Designing an antibody Fv against human RBM12

The target is human RNA-binding protein 12 (RBM12): FCVYLKGLPFEAENKHVIDFFKKLDIVEDSIYIAYGPNGKATGEGFVEFRNEADYKAALCRHKQYMGNRFIQVHPITK

The starting Fv, numbered sequentially along its heavy (H:) and light (L:) chains, is: VH: QVQLVQSGAEVKKPGASVKVSCKASGYTFTSYYMNWVRQAPRQGLEWMGMIQPSEGETAYAQKFKDRVTMTRDTSTSTVYMELSSLRSEDTAVYYCARSGSDQADWYFDYWGQGTLVTVSS VL: DIVMTQTPLSLSVTPGQPASISCRSSESLLMTDDETYFYWYLHKPGQPPQLLIYLGSNRASGVPDRFSGSGSGTDFTLKISRVEAEDVGVYYCMQSIELPYTFGGGTKVEIK

The predicted pose of the binder on its target:
């Protein structure tokens, strides 16, 4: 039960992802924040949830704020 | 139909606090963010912050974060904005405004009638 | 904070003539979902503000088709094809791509 994150703030860290999904049972070791070939953050990331209920709740947080920008939460298409 | 009805005008002294209410009807109260926007005399619109009514989570503009508190009462479908340590420059009309949809389309589709708060010594 | 700059500050229009209002943002308002988080509001005398245009160019419900929004990125325009007496008020642009939400300084539209 994995989601794809877009629009992450450039300063986003694992702690910000954990807080964004608070009250949901995330797999903390699965948190991934992507960087481009130039070393700059792409704004993309991934995170896994331990059960389907929390995965569905995570999708409902699409376009909610992390810091001063809202982020996108998408289901994994594979 | 969506309606936002605000509490009446208030006159306050510097250093006091004011609490403005905004009663919502005609939609699912907990599904939409409520925003507060003010307009001082001869000035433009200024966003103060917002509240998500289901869990009461707030986001405040940095300018106000030490003086503003937004709360809600889901049993009465009412949002409150409290501004403390009032100064004369806080004299303004205060509006509540609903965010557009439960898909977090971040625009204000319905506005309250406004509440004039006058701060004078 | 994103600065929204409106021009002109005021506009005096003969009834039935077109009007055009510009707004420029200090940063791009195009989001990674390909939506533009830009809006126009009208504040008529004695009324609360009302939404005219949302997400760049979409007319809000009940807004006449003489109003049109255009632009992309940082430069936006509101056009009124034929100004009517009911269009008098102060027009504000707004962005919602980033907190705090910010408004332009307003453009007052009057009838000559």
């Amino acid at each position: 039960f994995c989601v794809y994150l877009k629009g992450l703030p450039f300063e986003a860290e694992n702690k910000h992802v954990i807080d964004f999904f608070k009250k949901l049972d995330i797999v903390e070791d699965s948190i991934y924040i992507a960087y481009g070939p130039n070393g700059k953050a792409t704004g993309e990331g991934f995170v896994e949830f331990r059960n389907e209920a929390d995965y569905k709740a995570a999708l409902c947080r699409h376009k909610q704020y992390m810091g001063n920008r809202f982020i996108q939460v998408h289901p994994i298409t594979k | 139909q969506v309606q936002l009805v605000q509490s009446g005008a208030e006159v306050k002294k510097p250093g006091a606090s004011v609490k403005v209410s905004c009663k919502a009807s005609g939609y699912t109260f907990t599904s939409y963010y409520m925003n507060w926007v003010r307009q001082a005399p001869r000035q433009g619109l200024e966003w103060m912050g917002m509240i998500q009514p289901s869990e009461g989570e707030t986001a405040y503009a940095q300018k106000f974060k030490d003086r503003v508190t937004m709360t809600r009462d889901t049993s009465t479908s009412t949002v409150y904005m409290e501004l403390s340590s009032l100064r004369s420059e806080d004299t303004a009309v205060y509006y509540c405004a609903r965010s557009g949809s439960d898909q977090a389309d971040w625009y204000f589709d319905y506005w309250g009638q406004g509440t004039l708060v006058t701060v004078s010594s | 904070d994103i600065v929204m700059t409106q021009t002109p500050l005021s506009l005096s229009v003969t009834p039935g003539q077109p009007a055009s209002i510009s707004c420029r943002s200090s940063e791009s308002l195009l989001m990674t979902d390909d939506e533009t988080y830009f809006y126009w509001y009208l504040h008529k005398p004695g009324q609360p503000p009302q939404l005219l245009i949302y997400l760049g160019s979409n007319r809000a419900s009940g807004v006449p088709d003489r109003f049109s929004g255009s632009g992309s990125g940082t430069d936006f325009t509101l056009k009124i094809s034929r100004v009517e007496a009911e269009d008098v008020g102060v027009y504000y642009c707004m962005q919602s791509i980033e907190l705090p939400y910010t408004f332009g300084g307003g453009t007052k539209v009057e009838i000559k």

Nothing here is measured in a lab: the structures are predictions, and each effect is judged by how a model rates the interface.

What happens on changing L:tyrosine 37 to valine in CDR-L1, where the tyrosine hydrogen-bonds to the target's Lys63 and rests against its Phe70? The change is predicted to destabilize the complex, so the starting design remains the current lead. Valine still touches Phe70 but cannot bond to Lys63, and heavy-chain contacts with target Lys23, Gln64 and Tyr65 also disappear. The tyrosine's reach and hydroxyl probably help seat the Fv.

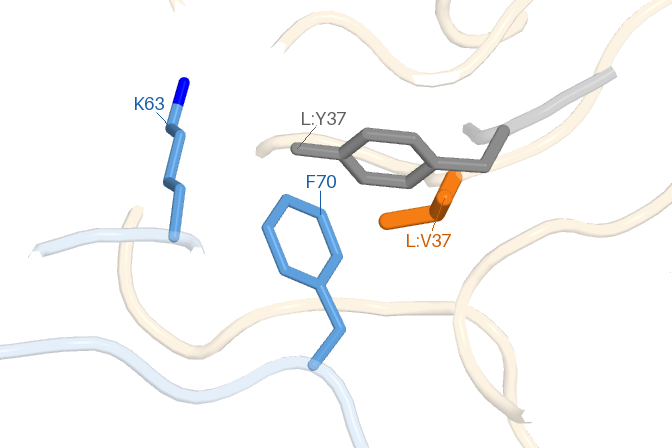
L:tyrosine 37 to valine, with the old side chain gray, the new one orange, and target Lys63 and Phe70 blue. In every panel, a dashed line is a polar contact in that particular model; the text counts only contacts that most of the models share.

In CDR-H3, H:Ala104 lies against target Lys63. What does changing H:alanine 104 to serine do? Predicted affinity is about the same, and the change is set aside. Serine hydrogen-bonds to target Gln64 and the backbone of His62 and Lys63, while H:Asp105 loses its salt bridge to Lys63. The gains and the loss may cancel.

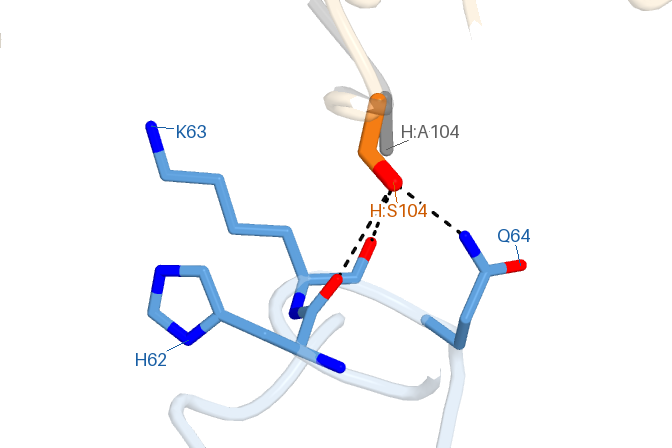
H:alanine 104 to serine, with target His62, Lys63 and Gln64.

How does changing L:glutamate 98 to leucine fare, given that this CDR-L3 glutamate touches target Asn68 and forms a salt bridge with Arg69? The mutant scores below the current lead and is dropped. Its placement on the target is too uncertain to read contacts from, but a plausible cause is that leucine offers the arginine no opposite charge.

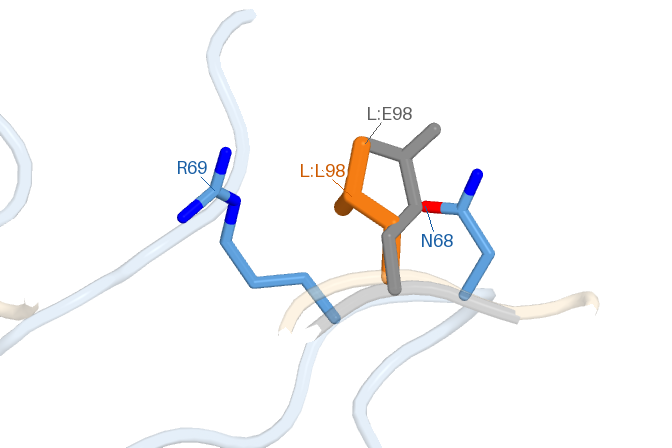
L:glutamate 98 to leucine, with target Asn68 and Arg69.

What about changing H:alanine 104 to glycine, removing the methyl group beside target Lys63? Predicted affinity is higher, and this mutant becomes the current lead. Glycine only grazes target Lys63 and Gln64, and the H:Asp105 salt bridge is again lost, so the contacts do not explain the gain. Glycine may let the loop adopt a more comfortable shape than alanine or serine allows.

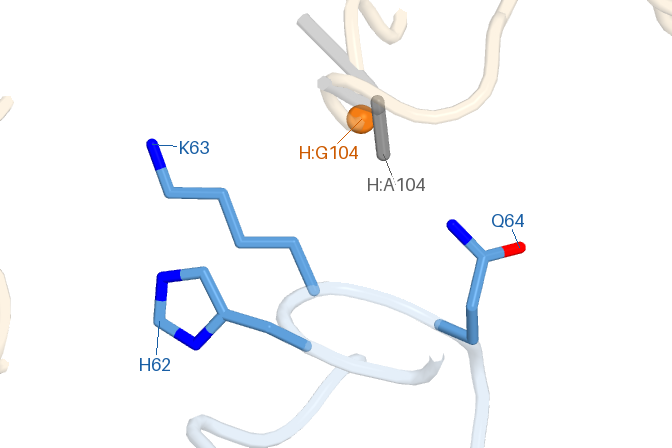
H:alanine 104 to glycine, with target His62, Lys63 and Gln64.

L:Met31 in CDR-L1 leans on target Phe70. What follows from changing L:methionine 31 to histidine? The mutant scores about level with the current lead, so methionine stays. Histidine keeps the contact with Phe70 and adds a hydrogen bond to its backbone, which perhaps only repays the cost of taking a polar ring out of water.

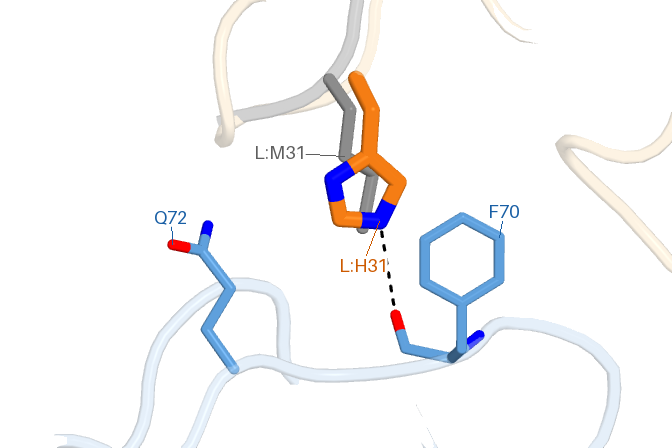
L:methionine 31 to histidine, with target Phe70 and Gln72.

In CDR-H3, H:Trp106 hydrogen-bonds to the backbone of target Lys63 and nestles against Gln64, Tyr65 and Phe70. What is the effect of changing H:tryptophan 106 to phenylalanine? Predicted affinity is lower, and tryptophan is kept. Phenylalanine touches Lys63, Tyr65 and Phe70 but has no ring NH for the hydrogen bond. CDR-L1 also loses polar contacts with target Lys63, Arg69 and Gln72, suggesting that the smaller ring shifts how this Fv sits.

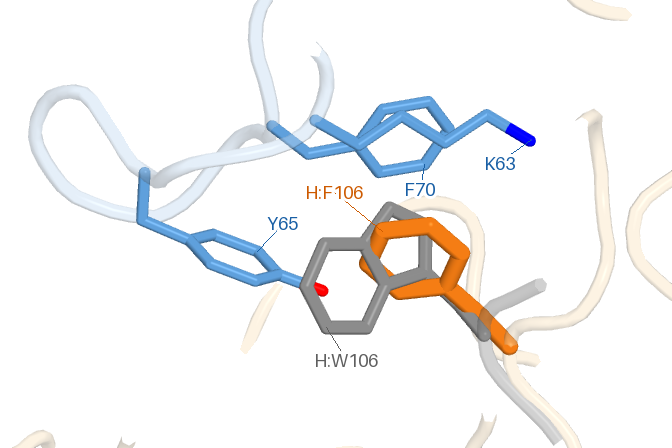
H:tryptophan 106 to phenylalanine, with the old binder overlaid on the new pose beside target Lys63, Tyr65 and Phe70.

And if the same residue, lying against target Tyr65 and Phe70, is changed from H:tryptophan 106 to arginine? This is predicted to destabilize the complex greatly, and the current lead stands. No reliable binding arrangement emerges. A flexible, positive side chain is probably a poor substitute for a broad ring between aromatic residues and near target Lys63.

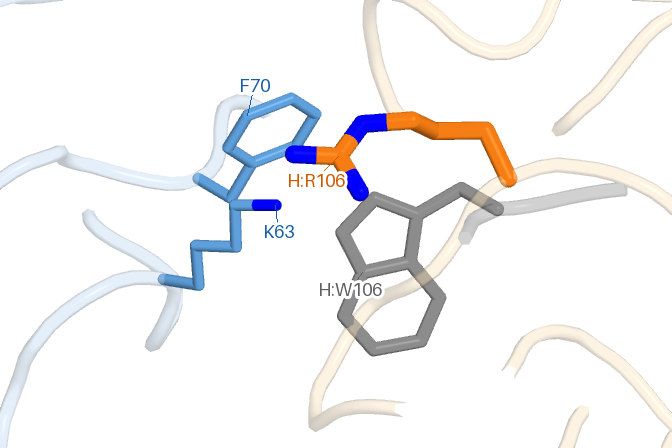
H:tryptophan 106 to arginine, with the old binder overlaid on the new pose beside target Lys63 and Phe70.

Back where CDR-L1 meets target Phe70, what comes of changing L:methionine 31 to tyrosine? The mutant scores far above the current lead and replaces it, carrying H:Gly104 along. Tyrosine hydrogen-bonds to the backbone of Phe70 and lies against both Phe70 and target Gln72, although the L:Glu27 salt bridge to Arg69 and a backbone bond from L:Ser96 to Tyr65 are lost. Histidine makes a backbone bond there too without benefit, so the gain likely comes from how the longer ring fits across this strand.

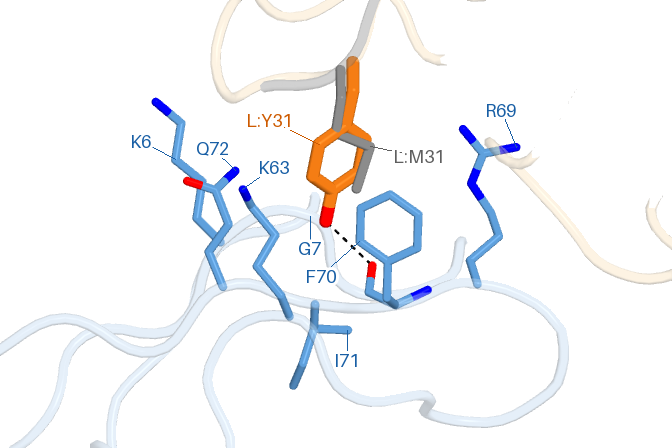
L:methionine 31 to tyrosine, with target residues including Gly7, Lys63, Phe70 and Gln72.

Nearby, L:Asp33 touches target Lys63 and forms a salt bridge with it. How does changing L:aspartate 33 to histidine turn out? Predicted affinity is much lower, so aspartate stays. Histidine makes no lasting contact with the target, and contacts elsewhere rearrange, with H:Trp106 leaving target Gln64. A negative charge facing Lys63 appears to be an important anchor for this loop.

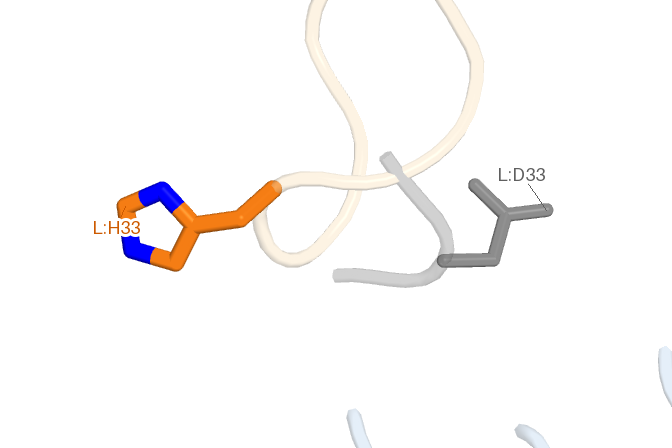
L:aspartate 33 to histidine, with the old binder overlaid on the new pose and no target residue near enough to draw.

In CDR-H2, H:Glu57 forms a salt bridge with target Lys22. What does changing H:glutamate 57 to tyrosine bring? The predicted stability of the complex is essentially unchanged, and the change is not kept. Tyrosine just brushes target Tyr65, and both this salt bridge and the one from H:Glu55 to Lys23 vanish. These charge pairs seem to contribute little, perhaps because water competes for them.

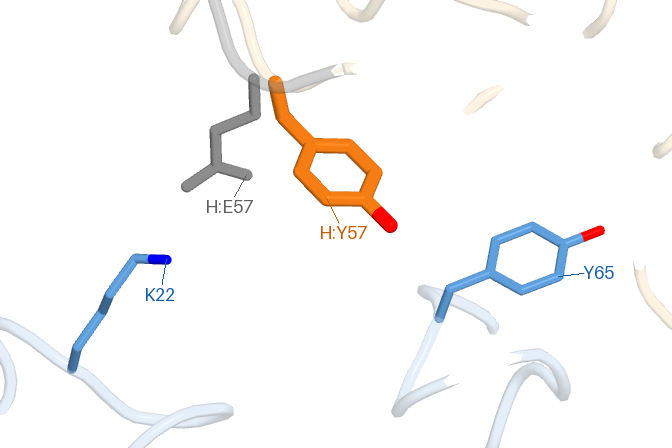
H:glutamate 57 to tyrosine, with target Lys22 and Tyr65.

H:Ala59, in the same loop, has no consistent contact with the target. What happens on changing H:alanine 59 to leucine? The change is predicted to stabilize the complex and joins H:Gly104 and L:Tyr31 in the current lead. Leucine reaches target Tyr65, and L:Tyr31 gains a contact with Gly7. The longer nonpolar side chain probably covers a part of the Tyr65 ring that alanine cannot reach.

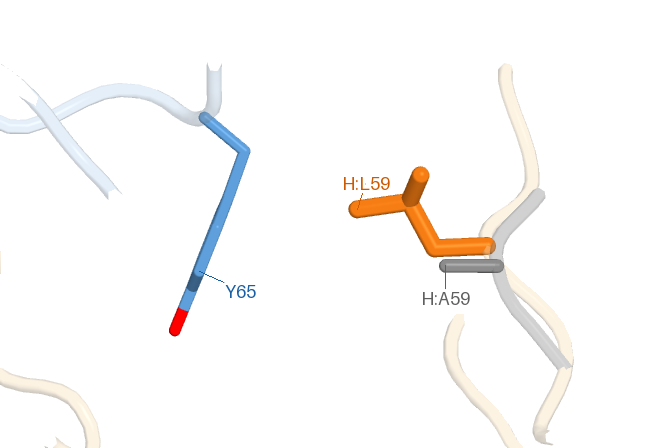
H:alanine 59 to leucine, with target Tyr65.

L:Tyr31 now touches target Gly7, Lys63, Phe70 and Gln72 and bonds to the Phe70 backbone. How does changing L:tyrosine 31 to tryptophan compare? It scores below the current lead, which keeps its tyrosine. Tryptophan retains the backbone bond and the Gly7 and Phe70 contacts, but lies against Arg69 instead of Lys63 and Gln72. Ring shape apparently matters more here than size.

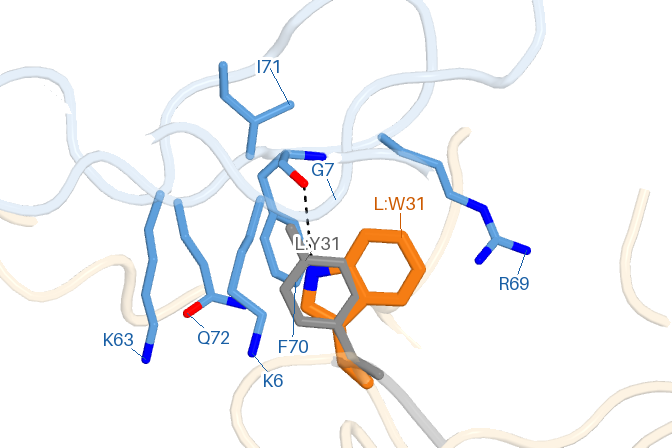
L:tyrosine 31 to tryptophan, with target residues including Gly7, Lys63, Arg69, Phe70 and Gln72.

What about changing H:aspartate 102 to serine in CDR-H3, where the aspartate only skims target His62? Predicted affinity hardly moves, and aspartate is retained. The serine's backbone hydrogen-bonds to target Gln64 and H:Gln103 bonds to the backbone of Cys60, while H:Glu57 loses its salt bridge to Lys22. Neither side chain at this position seems to do much for the interface.

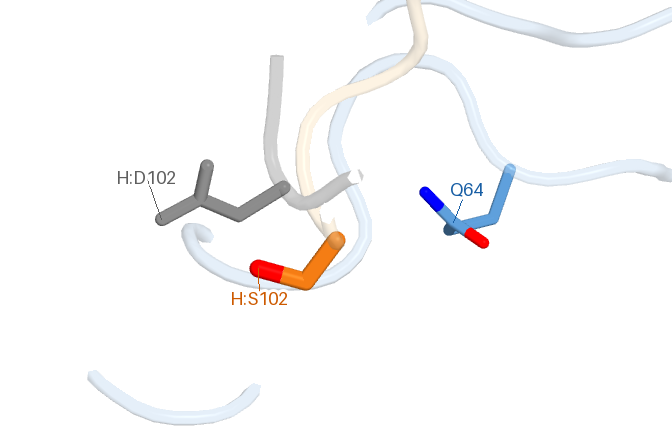
H:aspartate 102 to serine, with target Gln64.

With L:Tyr31 and H:Leu59 in place, H:Trp106 still bonds to the backbone of target Lys63 and touches Gln64, Tyr65 and Phe70. What does changing H:tryptophan 106 to phenylalanine do in this setting? The mutant scores about the same as the current lead and is not adopted. Phenylalanine keeps the Tyr65 and Phe70 contacts without the hydrogen bond. Since the same change is unfavorable in the earlier design, the added packing from L:Tyr31 and H:Leu59 may make the smaller ring tolerable, though their roles cannot be separated.

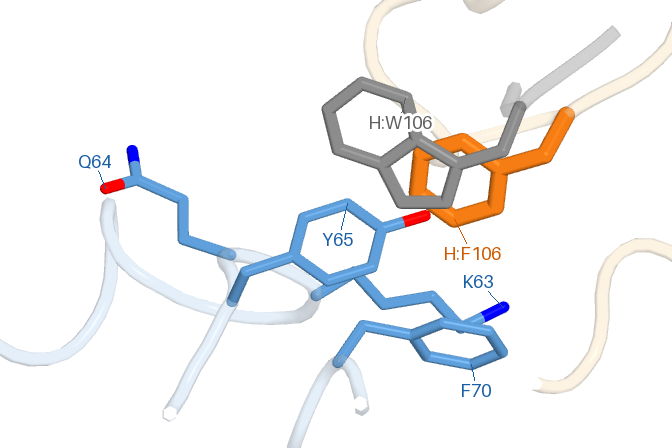
H:tryptophan 106 to phenylalanine, with target Lys63, Gln64, Tyr65 and Phe70.

The best design of the series combines H:alanine 59 to leucine, H:alanine 104 to glycine and L:methionine 31 to tyrosine. It scores far above the start, and its interface is predicted with confidence. Its sequence is: VH: QVQLVQSGAEVKKPGASVKVSCKASGYTFTSYYMNWVRQAPRQGLEWMGMIQPSEGETLYAQKFKDRVTMTRDTSTSTVYMELSSLRSEDTAVYYCARSGSDQGDWYFDYWGQGTLVTVSS VL: DIVMTQTPLSLSVTPGQPASISCRSSESLLYTDDETYFYWYLHKPGQPPQLLIYLGSNRASGVPDRFSGSGSGTDFTLKISRVEAEDVGVYYCMQSIELPYTFGGGTKVEIK

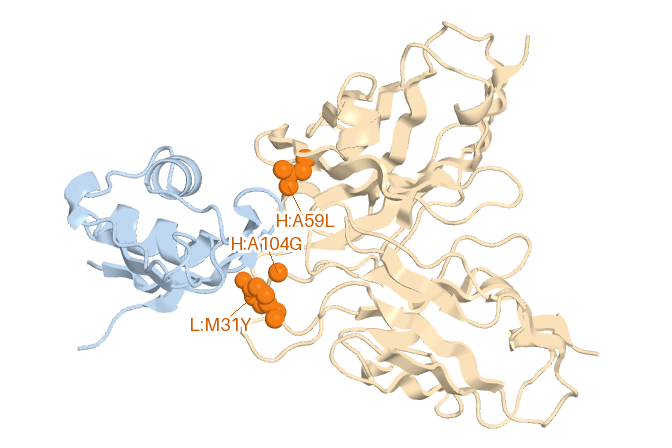
The whole final complex, with the target pale blue, the binder pale orange, and side chains that differ from the start as orange spheres.

The predictions favor a binder that covers the target's Tyr65 and Phe70 with well-fitted aromatic and nonpolar side chains. That means tyrosine at L:31, leucine at H:59 and an aromatic ring at H:106, where tryptophan is the safer choice and phenylalanine matches it only in the later design. Around this core, they favor L:Asp33 and L:Tyr37 facing target Lys63, L:Glu98 facing Arg69, and glycine at H:104.

They disfavor giving up the negative charge at L:33 or L:98, shortening L:Tyr37 to valine, enlarging L:Tyr31 to tryptophan, and placing arginine at H:106. Positions H:57 and H:102 tolerate the changes tried, and extra hydrogen bonds alone, as with H:Ser104 or L:His31, do not ensure higher predicted affinity.